The target is a PaaI family thioesterase from Pseudomonadota. The site on it spans several strands and their adjoining loops, where acidic and basic side chains lie among nonpolar ones.

Target sequence: MTKAEKLAHINTLLPPCLQVLNTKVLDFDNEALTCELAFDVSEQFCHSVNVVQGGNVTVMLDAAMSHAAFVTADDIAGLPSLEIKVSFLEPTLAGPVKARGRVVKMGRSTAFLEGTLINGEGKVSARSTATAKVVRRERGVYAA

The binder is an antibody Fv, with residues numbered sequentially along each chain. Its residues are marked VH or VL, and unmarked residues belong to the target.

Starting design: VH: QVQLQESGPGLVKPSQTLSLTCSFSGFSESISDMSAGWIRQPSGKGLEWLAYILYDDIKYYNPSLKSRLTISKDTSKNQVSLKITSVTAADTAVYFCARIKRFSFDYWGQGTLVTVSS VL: DIQMTQSTSSLSASVGDRVTITCRASQRVGRFLAWYQQKPGKAVKLLIYYPGKLESGVPSRFSGSGSGTDYTLTISSLQQEDFATYFCQQSFYSSYTFGQGTKLEIK

Co-folded model of the target and the binder:
Amino acid sequence: MTKAEKLAHINTLLPPCLQVLNTKVLDFDNEALTCELAFDVSEQFCHSVNVVQGGNVTVMLDAAMSHAAFVTADDIAGLPSLEIKVSFLEPTLAGPVKARGRVVKMGRSTAFLEGTLINGEGKVSARSTATAKVVRRERGVYAA
Amino acid sequence: QVQLQESGPGLVKPSQTLSLTCSFSGFSESISDMSAGWIRQPSGKGLEWLAYILYDDIKYYNPSLKSRLTISKDTSKNQVSLKITSVTAADTAVYFCARIKRFSFDYWGQGTLVTVSS
Amino acid sequence: DIQMTQSTSSLSASVGDRVTITCRASQRVGRFLAWYQQKPGKAVKLLIYYPGKLESGVPSRFSGSGSGTDYTLTISSLQQEDFATYFCQQSFYSSYTFGQGTKLEIK
């Protein structure tokens, strides 16, 4: 499966929580273990005038981090989060948002992940780290 | 007064490498905190994005020219550079640099003409 | 890869006319859309981003609309200085693809 075919496949299988964020998986890098996503965030996710609520920022970071693991490994069937830590650096506004996830370390049963969110001004608005349990099967979540 | 200024060779022979620089002046931020890109326009034609580099040095290239392009920042000189290898007459164009903000090219240089000719 | 189509390459209108320029994306680009103005001898200017937001200093006669794949730029009352070429551009994907442009000629 080519990269283009894998991206097309992944984008047909996004869960409902990412569909409501108008999510697209843009690219991944098997050497850097990164995955990049774009979102078009509805004003419904804001807690004040056009500012996205921190929990919804966390959803986008979690999506970016988890997809870095799912798309760069073929045997991951689940990635239940154990801990997510988010540092909020700038406001994230409704509308265009992009994120990148990276696998810091992939162990047999535990993954260590990082995320970066880029707001509509082009600034890093939040950064995250996470640990997750790795559930493996012969065919992972996004295997063809 | 904010300004982007392109600098290039004017004339380049086929098969050579085209080198362009974009100097940033008057901005309150260093180029290390900005995103920027390159766009070209052949005479009488539309705009074609070439490459961009984000504030954190992640680089993107137009797939149609990807193997021939290199974008970089020089933070000590407050410059963004573009190289295009193995040029042909099809690379004759006005070359623009532009800052990226809000996922858009929000401020453009005036452009510099590059002609590829024997 | 994604294509941005401006179906009209050239358009003639008179001062005072309401003018609409269209742009269609081959795939959904949401609010990742911008409009640019290019005049001979002048720097390219960003007019509108996030299809409906005016860049600072842009006259209020300019407006933009659309979502998904279909976008319009509207000039509510055309002025002599609006003679230019107008480009749409998407940034939802990694590519920052421009439309081919629409040249607005004033009679």

All structures and binding outcomes here are computational estimates, and none has been measured. Each design is compared with its parent, the best design up to that point.

## Design 1: CDR-L3

Problem: VL Y96 only grazes K98. What does the larger ring of VL Y96W do?

Solution: It is predicted to boost binding and is carried forward. Tryptophan also only grazes K98, so its own contacts do not explain the gain. Elsewhere, VH S35, VH L54 and VH K101 gain contacts with E121 or G122, while others disappear, including the salt bridge from VH R102 to E121. The ring may act indirectly, adjusting how the antibody sits.

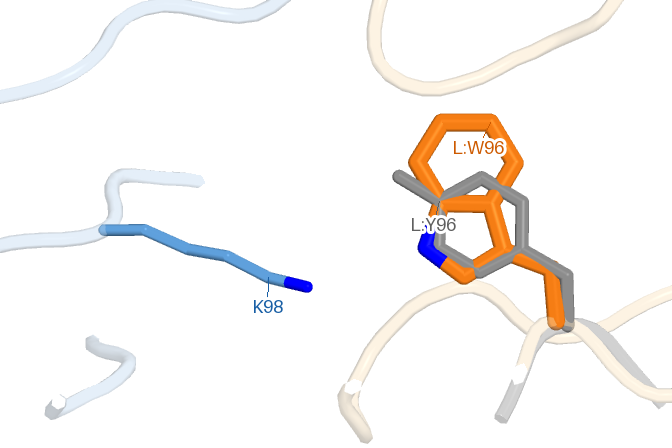
VL Y96W beside K98, with the old side chain gray, the new one orange and target residues blue. Only one of the repeated predictions is pictured each time, with dashes for its possible hydrogen bonds; the discussion ignores those that don't recur across predictions.

## Design 2: CDR-L1

Problem: VL R28 lies at the fringe of N22, T23 and K24. How does VL R28H fare?

Solution: Predicted affinity decreases sharply, so the parent stays. Histidine makes no lasting target contact, and the backbone hydrogen bonds from VL R31 to D40 and VL Y93 to K98 are lost. A peripheral arginine may thus help position more central residues.

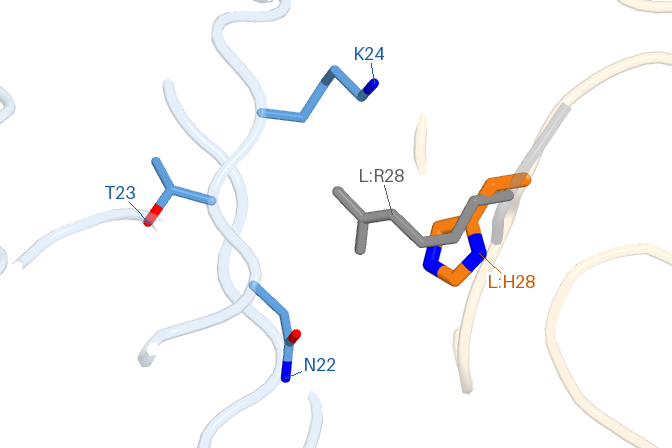
VL R28H near N22, T23 and K24.

## Design 3: CDR-H2 and CDR-L3

Problem: What follows from combining VH Y55E with VL S94T?

Solution: Predicted binding is improved, and both replacements are kept. VH Y55 packs against K123, whereas glutamate also forms a salt bridge with it, touches V124 and hydrogen-bonds to the V124 backbone. VL S94T trades a hydrogen bond to E36 for packing against L26. An acid suits lysine and an added methyl suits leucine, but neither replacement is tested alone.

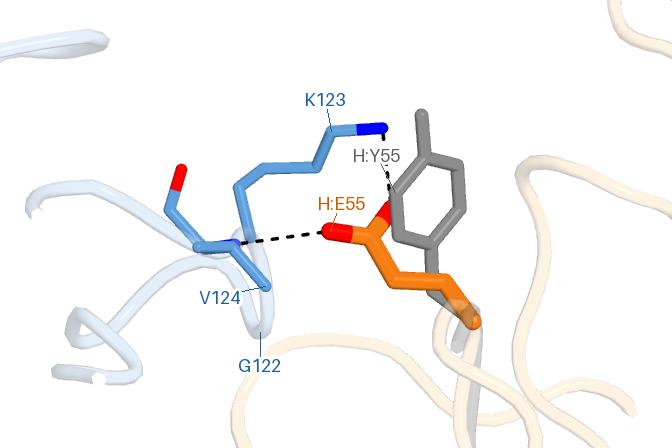
VH Y55E with G122, K123 and V124.

## Design 4: CDR-H3

Problem: VH F103 rests against P96, K98, I118 and N119. What happens with VH F103I?

Solution: The replacement is predicted to be very harmful and is dropped. The complex cannot be modelled reliably, so the new contacts are unknown. Although also hydrophobic, branched isoleucine probably cannot cover the surface that the flat ring does.

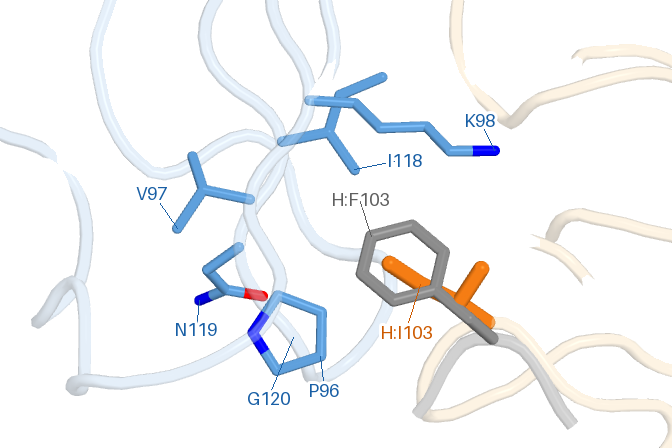
VH F103I with P96, V97, K98, I118, N119 and G120.

## Design 5: CDR-L1 and CDR-L3

Problem: VL F32Y and VL S91N both alter residues that contact K98. What is their joint effect?

Solution: The pair is computed to be strongly unfavorable, and the parent stands. VL Y32 retains the packing against F39, P96 and K98 and adds hydrogen bonds to the F39 and V97 backbones. VL N91 retains serine's backbone hydrogen bond to K98. Only a bond from VL R28 to the N22 backbone is lost, so the contacts poorly explain so large a drop.

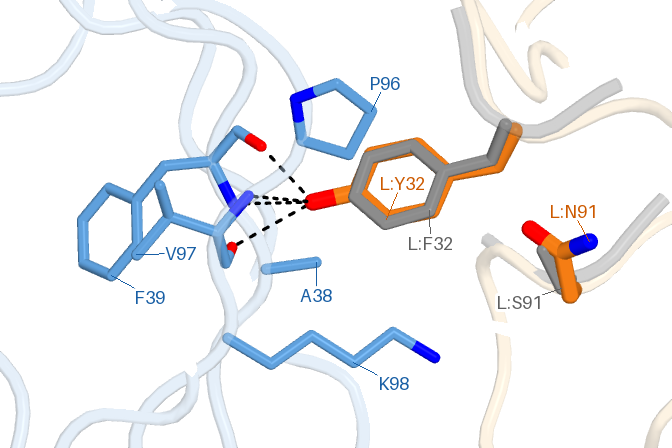
VL F32Y and VL S91N with A38, F39, P96, V97 and K98.

## Design 6: CDR-H2

Problem: VH I58 lies against R100. What does the polar replacement VH I58Q do?

Solution: Predicted binding is essentially unchanged, and isoleucine stays. Glutamine packs against R100 too, suggesting that this contact does not require a strictly nonpolar side chain.

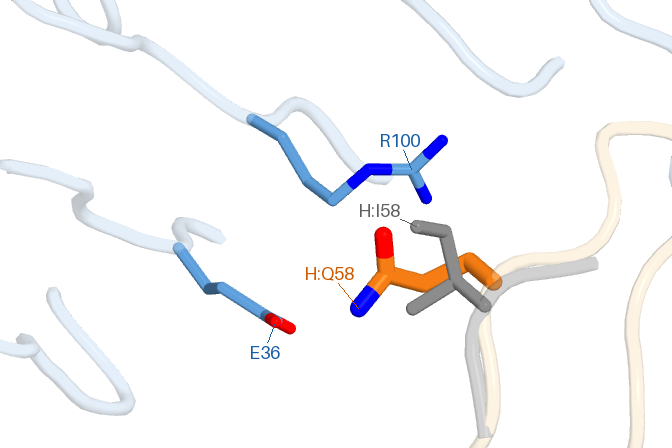
VH I58Q near E36 and R100.

## Design 7: CDR-L1

Problem: How does VL F32Y behave on its own?

Solution: It is predicted to be harmless but no real help, and is not adopted. The ring packs as before, and the hydrogen bonds to the F39 and V97 backbones form again, perhaps only repaying the cost of taking a hydroxyl out of water. This implicates VL S91N, alone or together with the tyrosine, in the loss in design 5. Asparagine may be too large there.

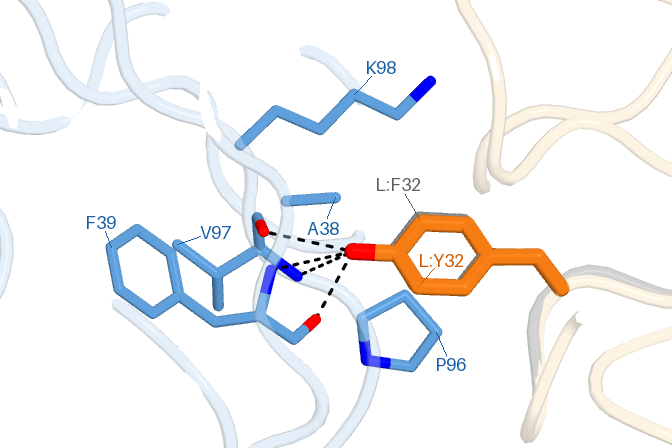
VL F32Y with A38, F39, P96, V97 and K98.

## Design 8: CDR-H1

Problem: VH D33R reverses a charge and VH S35A removes a hydroxyl. What do they do together?

Solution: Predicted affinity increases, and both join the parent. VH D33 has a backbone hydrogen bond to K123; arginine instead forms a salt bridge with E90, despite lying near the positive K123. VH A35 nestles against G122, where the parent's serine has no stable contact.

VH E55 and VH R102 also gain backbone hydrogen bonds with G122 and G120, respectively, though VH E55 loses its salt bridge. A closer fit to this target loop may explain the gain, which cannot be assigned to either replacement alone.

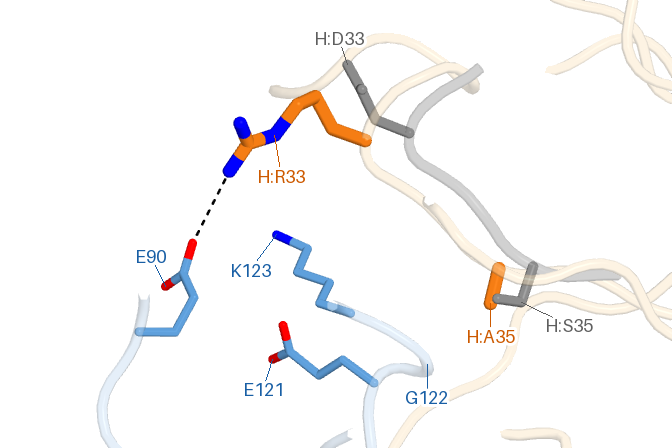
VH D33R and VH S35A with E90, E121, G122 and K123.

## Design 9: CDR-H1 and CDR-L3

Problem: VH A35Y adds an aromatic ring while VL F92Q removes one. What is the result?

Solution: Predicted binding is greatly reduced, and neither is kept. No dependable arrangement of the complex emerges. In the parent, VH A35 touches G122 and VL F92 covers K24, L26 and A38. Tyrosine may crowd the first spot, or glutamine may cover the second poorly.

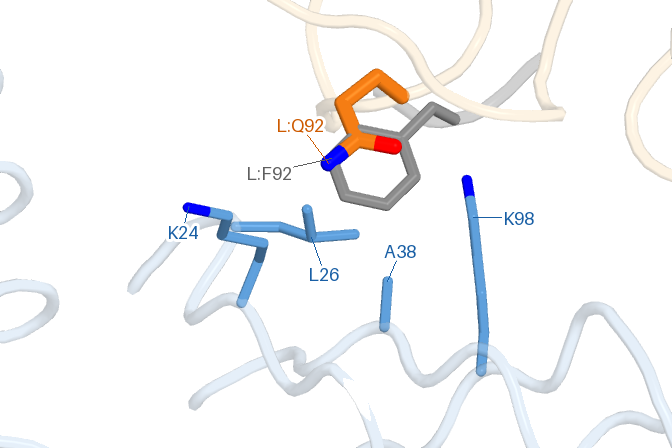
VL F92Q with K24, L26, A38 and K98.

## Design 10: CDR-H2 and CDR-L1

Problem: VH L54H and VL G30R change two residues that scarcely reach the target. How does binding respond?

Solution: Predicted affinity stays about level, so the parent remains. VH H54 packs against G122, which leucine only brushes. VL R30 packs against D40 and hydrogen-bonds to the N22 backbone. Added contacts need not bring a net gain, possibly because ordering a flexible side chain has a cost.

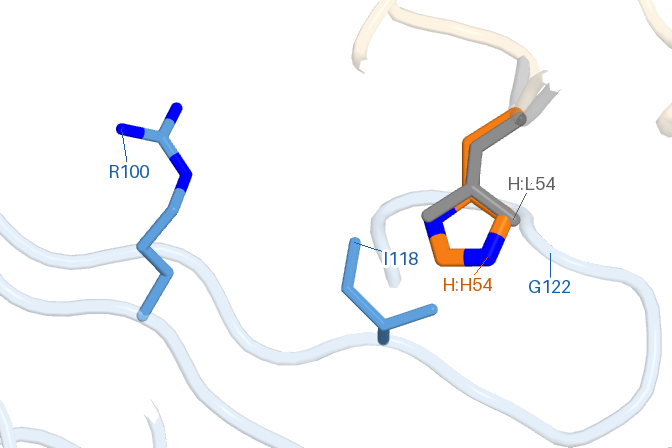
VH L54H near R100, I118 and G122.

## Design 11: CDR-H2

Problem: VH D56N keeps the side chain's shape but removes its charge. What follows?

Solution: It is predicted to diminish binding and is set aside. Both side chains pack against V124, but only aspartate forms a salt bridge with R100. That charge pair is the likely difference.

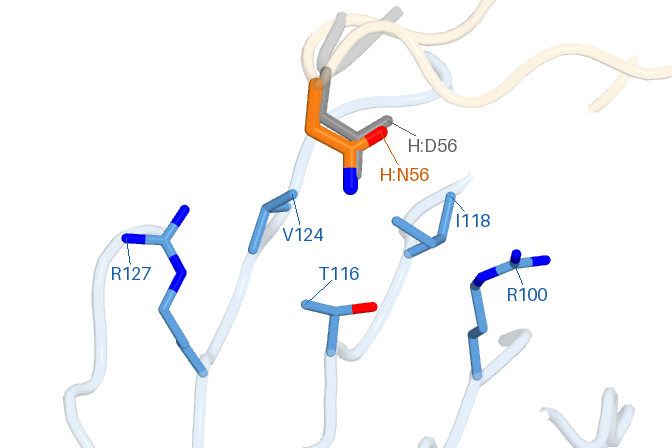
VH D56N with R100, V124 and nearby target residues.

## Design 12: CDR-H1 and CDR-H3

Problem: What comes of pairing VH R33G with VH K101Y?

Solution: The combination is computed to be roughly neutral and is not retained. Glycine gives up the salt bridge to E90 but also removes a positive charge near K123. VH Y101 packs against E121 as lysine does and adds a hydrogen bond to it. These effects may cancel, or each may be small.

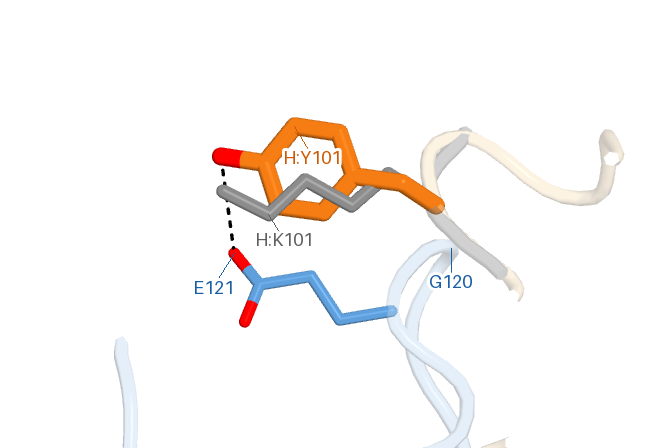
VH K101Y beside G120 and E121.

## Design 13: CDR-H1 and CDR-H2

Problem: How do VH E29Y and VH I58V fare together?

Solution: Predicted binding is about the same, and the parent is kept. VH E29 forms a salt bridge with K123, whereas tyrosine finds no lasting contact. VH V58 still packs against R100. The bridge appears dispensable unless valine compensates, and VH position 58 again looks tolerant.

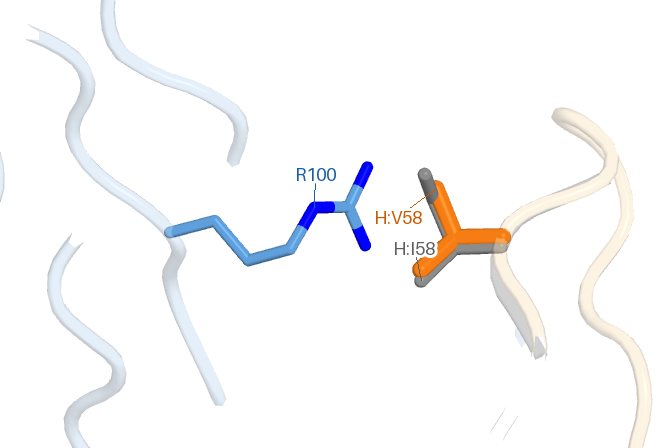
VH I58V beside R100.

## Design 14: CDR-H2 and CDR-L3

Problem: VH Y60Q and VL Y93V each replace a tyrosine. What happens?

Solution: They are predicted to diminish binding greatly and are discarded. VH Q60 keeps the hydrogen bond to E36 but loses the packing. VL V93 still packs against K24 and L26 but loses the hydrogen bonds to K24 and K98. VH D56 also switches from R100 to R127, and VH A35 leaves G122, suggesting a wider shift that either replacement could cause.

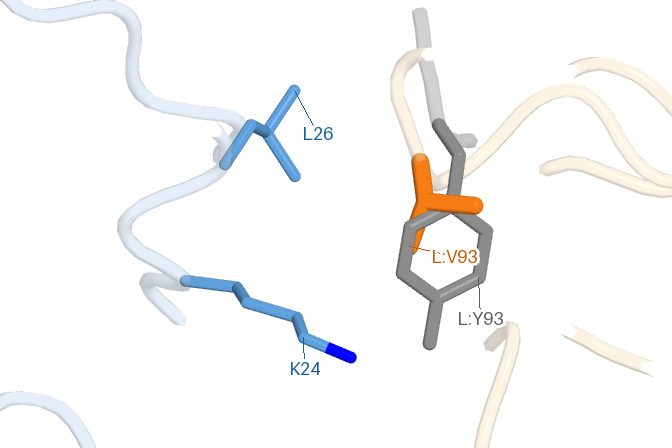
VL Y93V with K24 and L26.

## Design 15: CDR-H2

Problem: VH D56Y puts an aromatic ring near R100 and V124. What is its effect?

Solution: Predicted affinity decreases steeply, so aspartate stays. The modelled placement is too uncertain to supply contacts. Like asparagine, tyrosine cannot form the R100 salt bridge, and its bulk may explain the larger penalty.

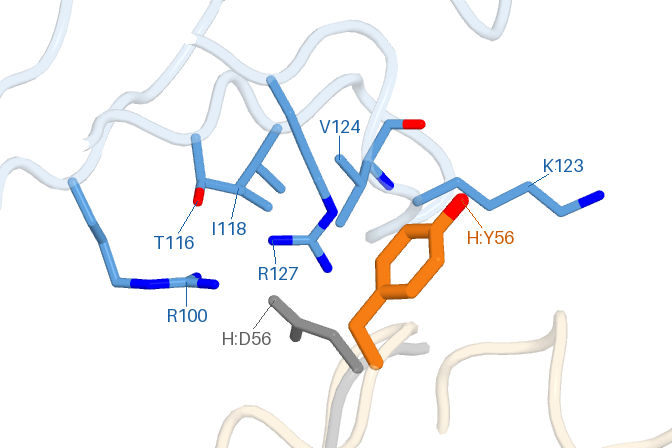
VH D56Y, laid onto the parent's pose, with R100, V124 and nearby target residues.

## Design 16: CDR-H1

Problem: What happens when VH R33G is combined with VH A35S?

Solution: The pair is computed to be unfavorable and is not kept. Glycine again loses the E90 salt bridge, and serine only skims G122, against which alanine packs. Since VH R33G is tolerated in design 12, suspicion falls on the serine, although VH K101Y could have masked a cost there.

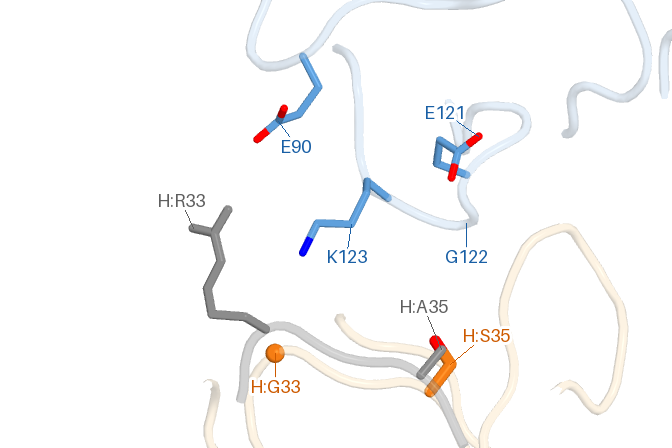
VH R33G and VH A35S with E90, E121, G122 and K123.

## What the predictions favor

Design 8 is the best overall, with predicted binding much improved over the start. It carries VH D33R, VH S35A, VH Y55E, VL S94T and VL Y96W.

Final design: VH: QVQLQESGPGLVKPSQTLSLTCSFSGFSESISRMAAGWIRQPSGKGLEWLAYILEDDIKYYNPSLKSRLTISKDTSKNQVSLKITSVTAADTAVYFCARIKRFSFDYWGQGTLVTVSS VL: DIQMTQSTSSLSASVGDRVTITCRASQRVGRFLAWYQQKPGKAVKLLIYYPGKLESGVPSRFSGSGSGTDYTLTISSLQQEDFATYFCQQSFYTSWTFGQGTKLEIK

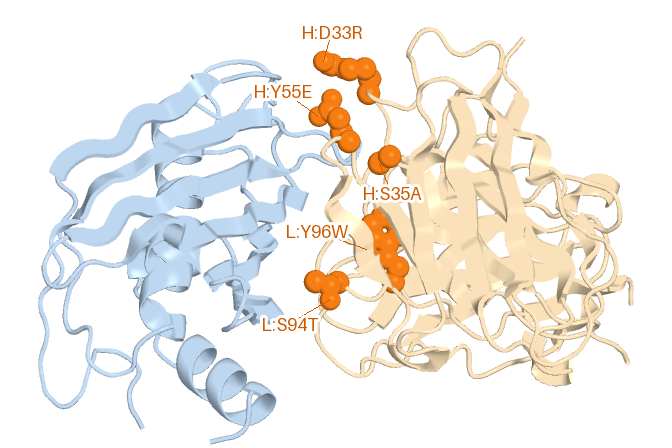
The final complex, with the target pale blue, the binder pale orange and side chains that differ from the start as orange spheres.

The predictions favor aromatic rings across the site: VH F103 by P96 and K98, and phenylalanine or tyrosine at VL position 32 by F39. They also favor keeping VL F92 and VL Y93 over K24 and L26, VH Y60 against E36 and the small VL S91 beside K98, though this evidence comes from paired replacements. Tryptophan is preferred at VL position 96 and arginine at VL position 28, despite little direct contact.

Among charge pairs, VH D56 with R100 has the clearest support. VL R31 bridges to D40 and E43 but is never varied. Along the target loop from G120 to V124, the favored design uses backbone hydrogen bonds, a small VH A35 and a glutamate at VH position 55. VH position 58 accepts isoleucine, glutamine or valine.

The predictions argue against trading the VH F103 ring for a branched side chain, neutralizing VH D56, or expecting extra hydrogen bonds alone to improve binding.